The target is a TetR/AcrR family transcriptional regulator from Nocardia.

Target sequence: MGDARTERWVAHRVRVRSELIDAAMRAIDVNGPGISMREIAEEAQIPKPNLYRFFTDKSELADAIGDRVRDQLTERIRNGPNEAGATVGSFLRSGIITYLELADEHPNIFRFVLPTSSASVDAGLARTSSAALDLAAVLRAVLGPVGATDSDVELTAYMLVGMIMTAGHWWLLRKSTGIGDRAELSAVIDKLDRNTRTLIDDSARAHGTRIDFDAPIAGYVASASDIG

Starting binder sequence: MSEKEKEYEELIEKLLKKFKEFLEKMKKKAKEKGGKLSKSDIREFRKRKFMFAIASNKSDNPEVKKLEKMFDKFLDFLR

This is the structural model for those sequences.
Amino acid sequence: MGDARTERWVAHRVRVRSELIDAAMRAIDVNGPGISMREIAEEAQIPKPNLYRFFTDKSELADAIGDRVRDQLTERIRNGPNEAGATVGSFLRSGIITYLELADEHPNIFRFVLPTSSASVDAGLARTSSAALDLAAVLRAVLGPVGATDSDVELTAYMLVGMIMTAGHWWLLRKSTGIGDRAELSAVIDKLDRNTRTLIDDSARAHGTRIDFDAPIAGYVASASDIG
Amino acid sequence: MSEKEKEYEELIEKLLKKFKEFLEKMKKKAKEKGGKLSKSDIREFRKRKFMFAIASNKSDNPEVKKLEKMFDKFLDFLR
Repeated sequence: MGDARTERWVAHRVRVRSELIDAAMRAIDVNGPGISMREIAEEAQIPKPNLYRFFTDKSELADAIGDRVRDQLTERIRNGPNEAGATVGSFLRSGIITYLELADEHPNIFRFVLPTSSASVDAGLARTSSAALDLAAVLRAVLGPVGATDSDVELTAYMLVGMIMTAGHWWLLRKSTGIGDRAELSAVIDKLDRNTRTLIDDSARAHGTRIDFDAPIAGYVASASDIG
Repeated sequence: MSEKEKEYEELIEKLLKKFKEFLEKMKKKAKEKGGKLSKSDIREFRKRKFMFAIASNKSDNPEVKKLEKMFDKFLDFLR
């Protein structure tokens, strides 16, 4: 496991997987969210068996692309102004910006990763659960100490992701009519930021306290007892 | 280094200990199961990886990058 040859194999595999995800995202951008695995391979100019070696189906590929969007969120936080790490507030706002800008700039990828189409409501809810569970992990560190149950935290995360996804779809519809500019997108982001804070703070108020949205996430995660 | 930066880096040391312990726990679990983890365990691993990334992303501590690479390597091993 530790020899140089094994490490070169792992690095090569990681790089190839990353290149396949990038190629798939470009194919989805061009052809729409309904593109098949075969069509993705054709558009990306890669052999179909190579794509299936890394991704069993569209659902697994969508999960991997969703991971890439989470990497974008992480990079936004890293490049942000907070020298002492992300706060609860900056994490939430960065997430909102990441997903709303995805909807605005890459609508086909947004629809592929976070679908809310009426034709596939159950599939859309399944992918929402992955994003919501990631958010719930962070929120559990923040809300657990105030007494929120795991079920309450999970429901709150689902509500937040649902609100953000639905606003993203609303934005796509608005743009498709030739309406909607950058200032209006910023206003949508500001509204989501306020409503997100309200929903999270509601959970804390139910337990007799308030959330400090300027507190560092590192402090909450370091103090969490759920790992040990 | 500012006082806020010092406090952040002290938190980073706690995070490193906590997440190294988690990684070792998952490695032992995989070893007991022939180098495999359930889909549920892999999802839990990915969630913890994400939490570490969000909490530690501003640190210049070289152990942060080292641990991130160890998480990446183990996840790729599981695939």

All structures and outcomes described here are computed predictions, and none comes from an assay.

Q: With the starting binder as the reference, what does Leu11→Ile + Asn57→Tyr do?

A: Predicted affinity falls. In binder helix 1, Ile11 keeps leucine's contacts with target Ala218 and Gly219. In helix 2, Tyr57 reaches target Gly85 and Ala86 but gives up packing against target Ile77 and a backbone hydrogen bond to Arg78, possibly a poor exchange.

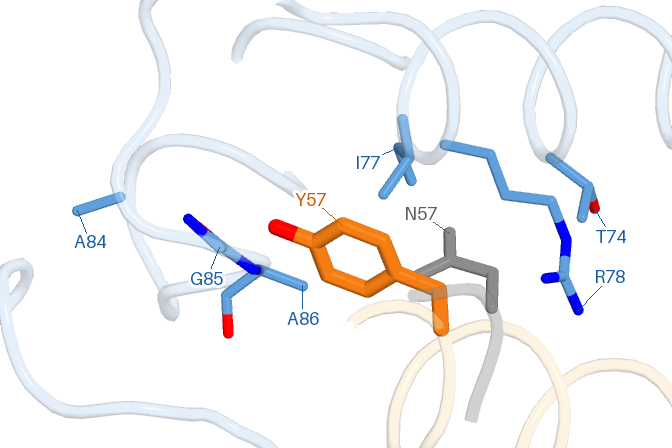
Asn57→Tyr, with the old side chain gray, the new one orange, and target residues including Ile77, Arg78, Gly85 and Ala86 blue. Each close-up shows one of several predicted models, with close polar atoms joined by dashes; the description keeps to bonds found in a majority of the models.

Q: How does Lys47→Gln + Ile54→Val, both in helix 2, compare with the reference?

A: It ranks higher and becomes the reference. Lys47 sat near the like-charged target Arg140. Neutral glutamine removes that likely repulsion and hydrogen-bonds to the backbone of target Leu133. Val54 still meets target Phe91 but loses Ile217. Glutamine offers the readier explanation, though neither mutation is tested alone.

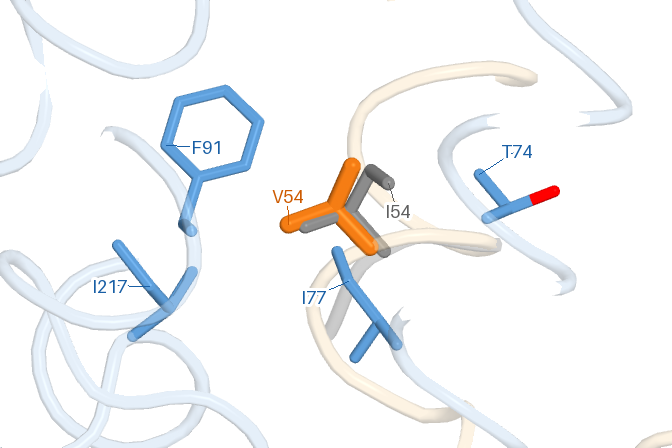
Ile54→Val beside target Thr74, Ile77, Phe91 and Ile217.

Q: What follows from Glu5→Trp + Phe22→Gln in helix 1?

A: The pair underperforms in silico. Trp5 removes a negative charge near target Glu83 but only grazes that loop, and Gln22, like the phenylalanine, makes little contact. Binder Lys18 and Phe19 both lose target Ile227, which may account for the decline.

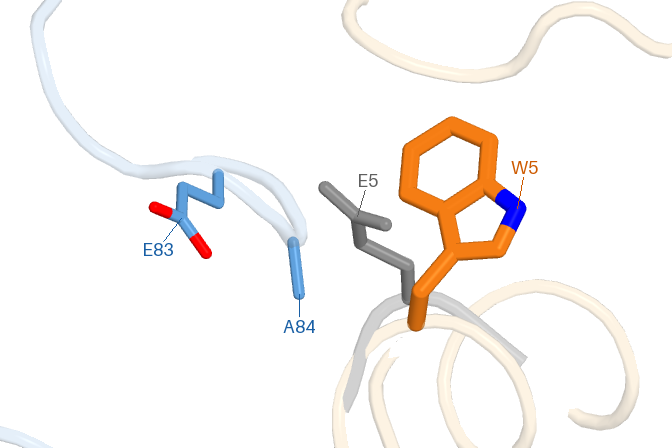
Glu5→Trp near target Glu83 and Ala84.

Q: Does Glu5→Gln + Arg48→Met change the prediction?

A: The ranking is about level, and the reference stays. Gln5 removes the like charge near target Glu83. In helix 2, Met48 loses arginine's hydrogen bond to the backbone of target Asp226 and only brushes Ile227. The effects may cancel, or both may be small.

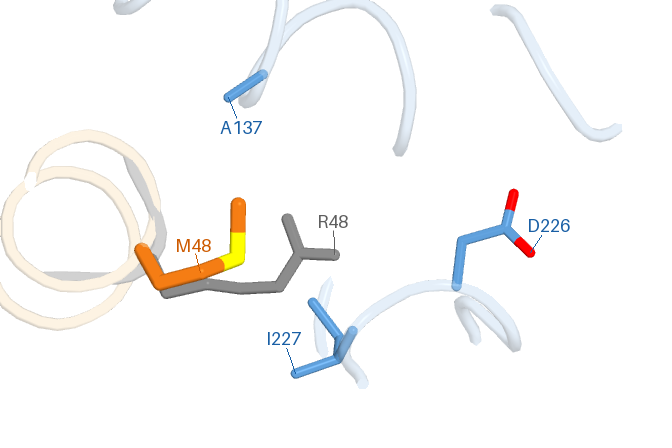
Arg48→Met with target Ala137, Asp226 and Ile227.

Q: How does the binder fare with Leu15→Ala + Phe50→His?

A: Predicted affinity falls sharply. Leu15 in helix 1 lay against target Ala218, Val221 and Ala222, whereas alanine scarcely reaches Val221. Phe50 in helix 2 nestled among target Arg70, Phe91, Asp134 and Val138, and the more polar histidine retains only Asp134. Lost hydrophobic packing at either site could be responsible.

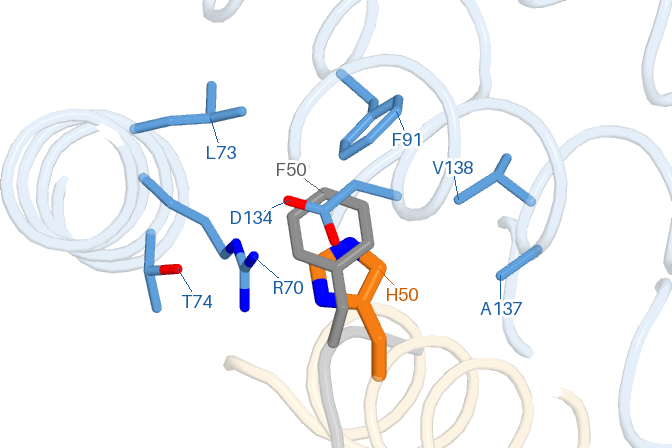
Phe50→His among target residues including Arg70, Phe91, Asp134 and Val138.

Q: What is the effect of Asn57→Asp + Arg79→Leu?

A: It is predicted to weaken binding. Asp57 trades the hydrogen bond with target Arg78 for one to the backbone of Ala86. At the binder's C-terminus, Leu79 removes a like charge near target Arg17, along with the packing there. Binder Asp76 also loses its salt bridge to target Arg13, perhaps adding to the cost.

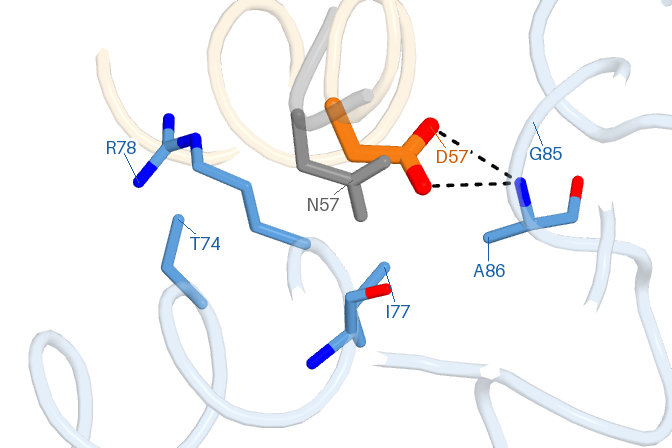
Asn57→Asp beside target Ile77, Arg78, Gly85 and Ala86.

Q: Where does Glu5→Ala + Val54→Phe rank?

A: Far lower than the reference. Ala5 has no lasting contact with the target. Phe54 keeps target Phe91 and adds Leu73, Thr74 and Ile77, but binder Phe50 loses target Arg70, and binder Lys18 loses packing with target Ala222 and Ile227. The large ring may wedge the surfaces out of their earlier fit.

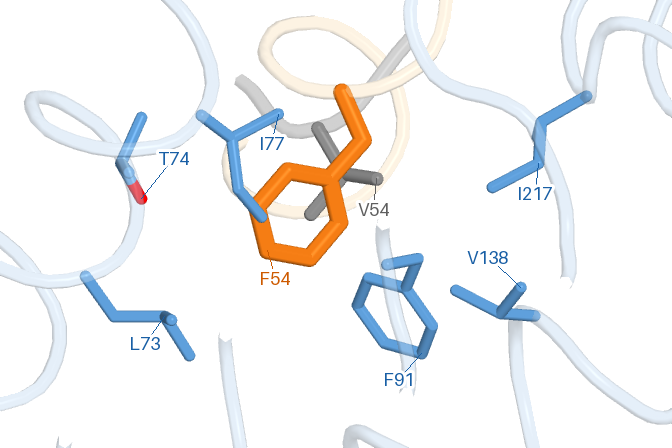
Val54→Phe with target Leu73, Thr74, Ile77 and Phe91.

Q: What happens with Met51→Leu + Lys58→Gly?

A: This trial comes out behind in the prediction. Leu51 in helix 2 stays on hydrophobic surface, exchanging target Ala137 for Val138. In the following binder loop, Lys58 hydrogen-bonded to the backbone of target Arg78 and Gly80. Glycine has no side chain to do that, and new bonds from binder Ser56 and Asn57 apparently fail to compensate.

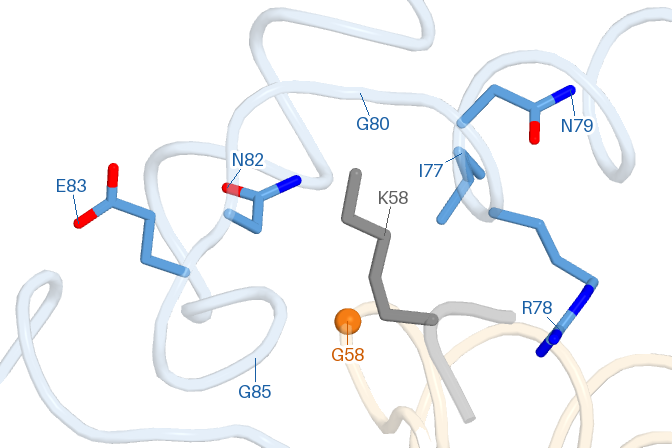
Lys58→Gly near target Arg78, Gly80, Asn82 and Gly85.

Q: How does Gln47→Phe + Arg79→Glu perform?

A: It underperforms by a wide margin in silico. Phe47 rests against target Leu133, Ala137 and Arg140, but its ring cannot donate glutamine's hydrogen bond. Glu79 finds no stable partner, and binder Arg46 loses its salt bridge to target Asp67. These polar losses plausibly outweigh the added packing.

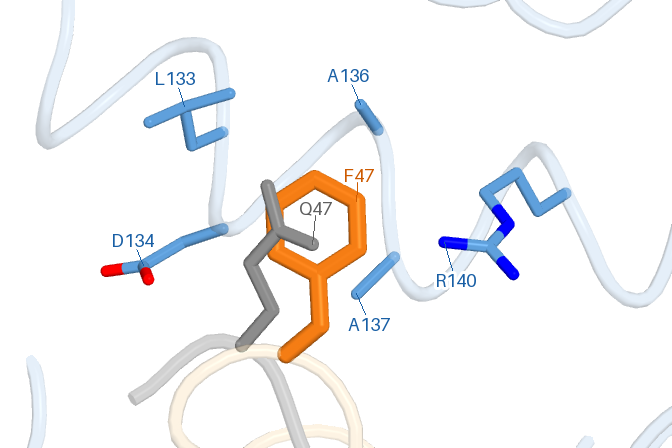
Gln47→Phe beside target Leu133, Ala137 and Arg140.

Q: What does Leu15→Ile + Glu44→Arg do?

A: Predicted affinity rises, and this design becomes the reference. Ile15 touches target Ala218, Val221 and Ala222, as leucine did, while Arg44 in helix 2 only skims target Gly228, so the direct contacts explain little. The neighbours may settle better: binder Leu11 gains target Ala222, binder Phe22 gains target Gly228, and binder Arg48 hydrogen-bonds to the backbone of target Ile227.

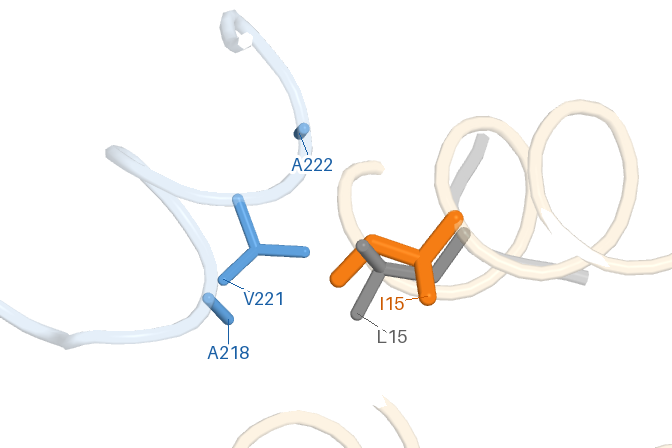
Leu15→Ile against target Ala218, Val221 and Ala222.

Q: What if Ile15→Leu + Gln47→Lys restores two starting residues?

A: The design ranks far lower. Leu15 keeps the same partners, but binder Leu11 loses target Ala222. Lys47 gives up the hydrogen bond to target Leu133 and the contact with Ala137. Since binder Val54 and Arg44 remain, the result supports Ile15, Gln47 or both as important.

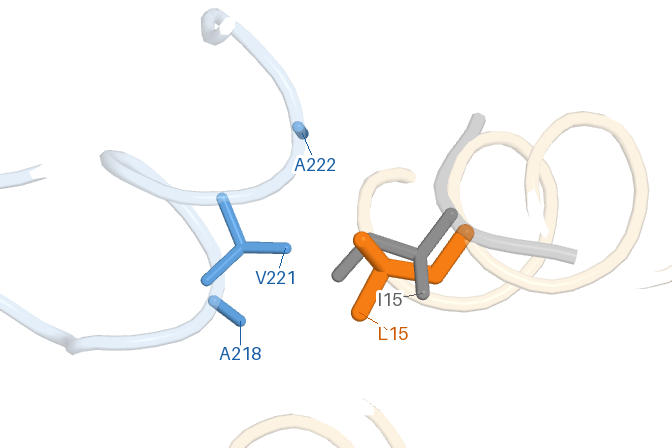
Ile15→Leu against target Ala218, Val221 and Ala222.

Q: How does Phe19→Tyr + Asn57→Asp compare with the reference?

A: It is predicted to weaken binding greatly. Tyr19 in helix 1 keeps target Val221 and Ile227, though it brings a hydroxyl to a nonpolar patch. Asp57 again loses the hydrogen bond with target Arg78. That loss accompanies every replacement of Asn57, which suggests it matters, although a second mutation is always present.

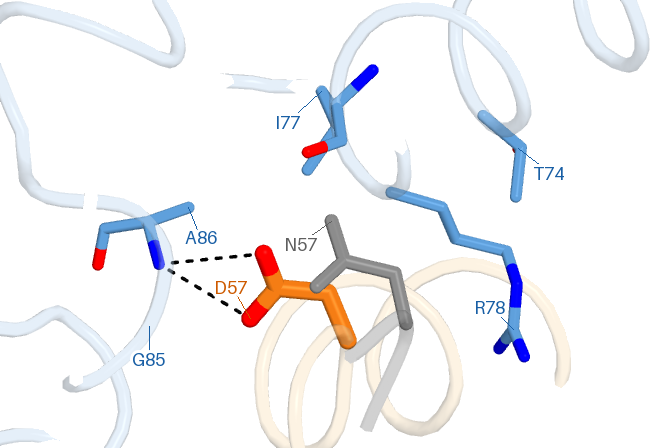
Asn57→Asp with target Ile77, Arg78, Gly85 and Ala86.

Q: What comes of Lys14→Val + Lys25→Val in helix 1?

A: Predicted affinity is essentially unchanged, so the reference stays. Val14 touches target Ala222 as lysine did. Val25 loses a hydrogen bond to the backbone of target Gly228, but binder Arg44 forms one there, possibly standing in for it.

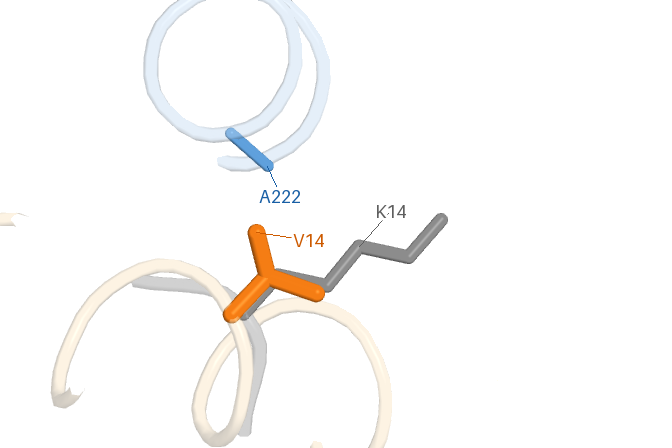
Lys14→Val beside target Ala222.

Q: Where does Arg48→Tyr + Lys73→Glu rank?

A: About even with the reference, which is kept. Tyr48 retains packing with target Ile227 but loses the backbone bonds to Asp226 and Ile227. In helix 3, Glu73 forfeits a salt bridge to target Glu7. New bridges from binder Arg46 to target Asp63 and from binder Asp60 to target Arg78 may offset these losses.

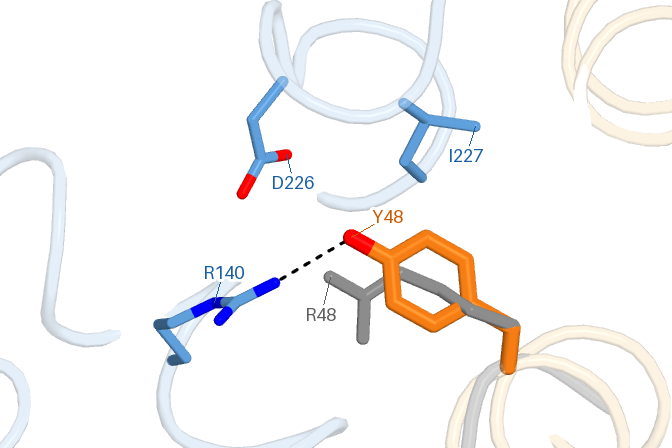
Arg48→Tyr near target Arg140, Asp226 and Ile227.

Q: What is the effect of Ile15→Thr + Ala55→Val?

A: The pair comes out far behind in the prediction. Threonine is branched like isoleucine but smaller and polar, and it loses target Ala218. Val55 in helix 2 picks up that residue, yet binder Leu11 and Lys18 lose packing with target Ala222, and the salt bridge to target Asp67 disappears. Polarity at position 15 or crowding at 55 could be the cause.

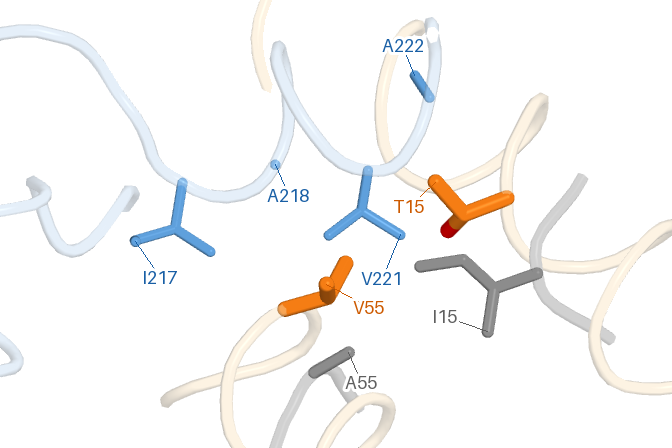
Ile15→Thr + Ala55→Val with target Ile217, Ala218, Val221 and Ala222.

Q: How does the binder fare with Arg43→His + Arg79→Glu?

A: It ranks lower. His43 in helix 2 makes firmer contact with target Ser130, and Glu79 turns a like-charge pairing with target Arg17 into a salt bridge. These favorable-looking changes do not explain the result. Binder Gln47 loses target Ala137 and binder Phe50 loses target Thr74, which may count for more.

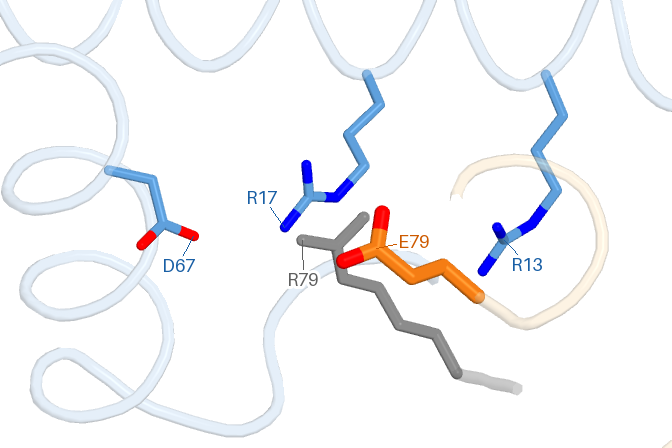
Arg79→Glu with target Arg13, Arg17 and Asp67.

The best design carries Leu15→Ile + Glu44→Arg + Lys47→Gln + Ile54→Val. It ranks far higher than the start, and its interface is predicted with confidence.

Final binder sequence: MSEKEKEYEELIEKILKKFKEFLEKMKKKAKEKGGKLSKSDIRRFRQRKFMFAVASNKSDNPEVKKLEKMFDKFLDFLR

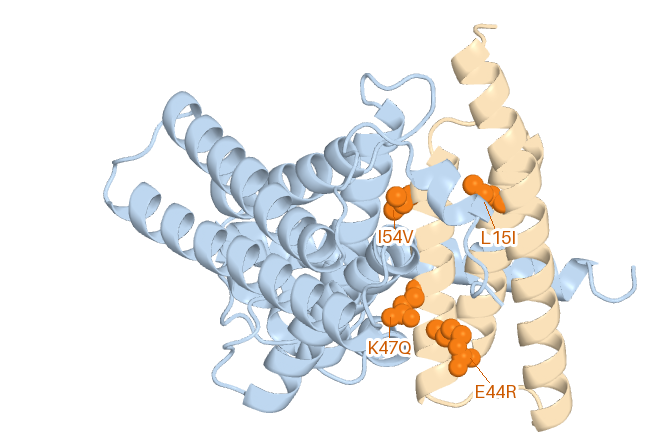
The final complex, with the target pale blue, the binder pale orange and side chains that differ from the start as orange spheres.

Because the mutations come in pairs, preferences at single positions are inferences. The predictions favor a binder that covers two largely hydrophobic patches. Against target Ala218, Val221 and Ala222, binder position 15 does best with a substantial aliphatic side chain, here isoleucine, flanked by Leu11 and Phe19. Around target Phe91 and Val138, the favored arrangement is the binder's aromatic Phe50 beside a compact Val54.

Around these patches, the predictions favor hydrogen bonds involving backbone atoms: neutral binder Gln47 with target Leu133, binder Asn57 with target Arg78, and binder Lys58 with target Arg78 and Gly80. Salt bridges from binder Arg46 to target Asp67 and from binder Asp76 to target Arg13 also appear worth keeping, while binder positions 14, 25, 48 and 73 seem tolerant. The predictions argue against small or polar residues at 15, histidine at 50, a bulky ring at 47 or 54, lysine at 47, and replacing Asn57 or Lys58. Removing like charges at binder positions 5 and 79 brings no predicted gain in the pairs tried, so preserving the central fit looks like the higher priority.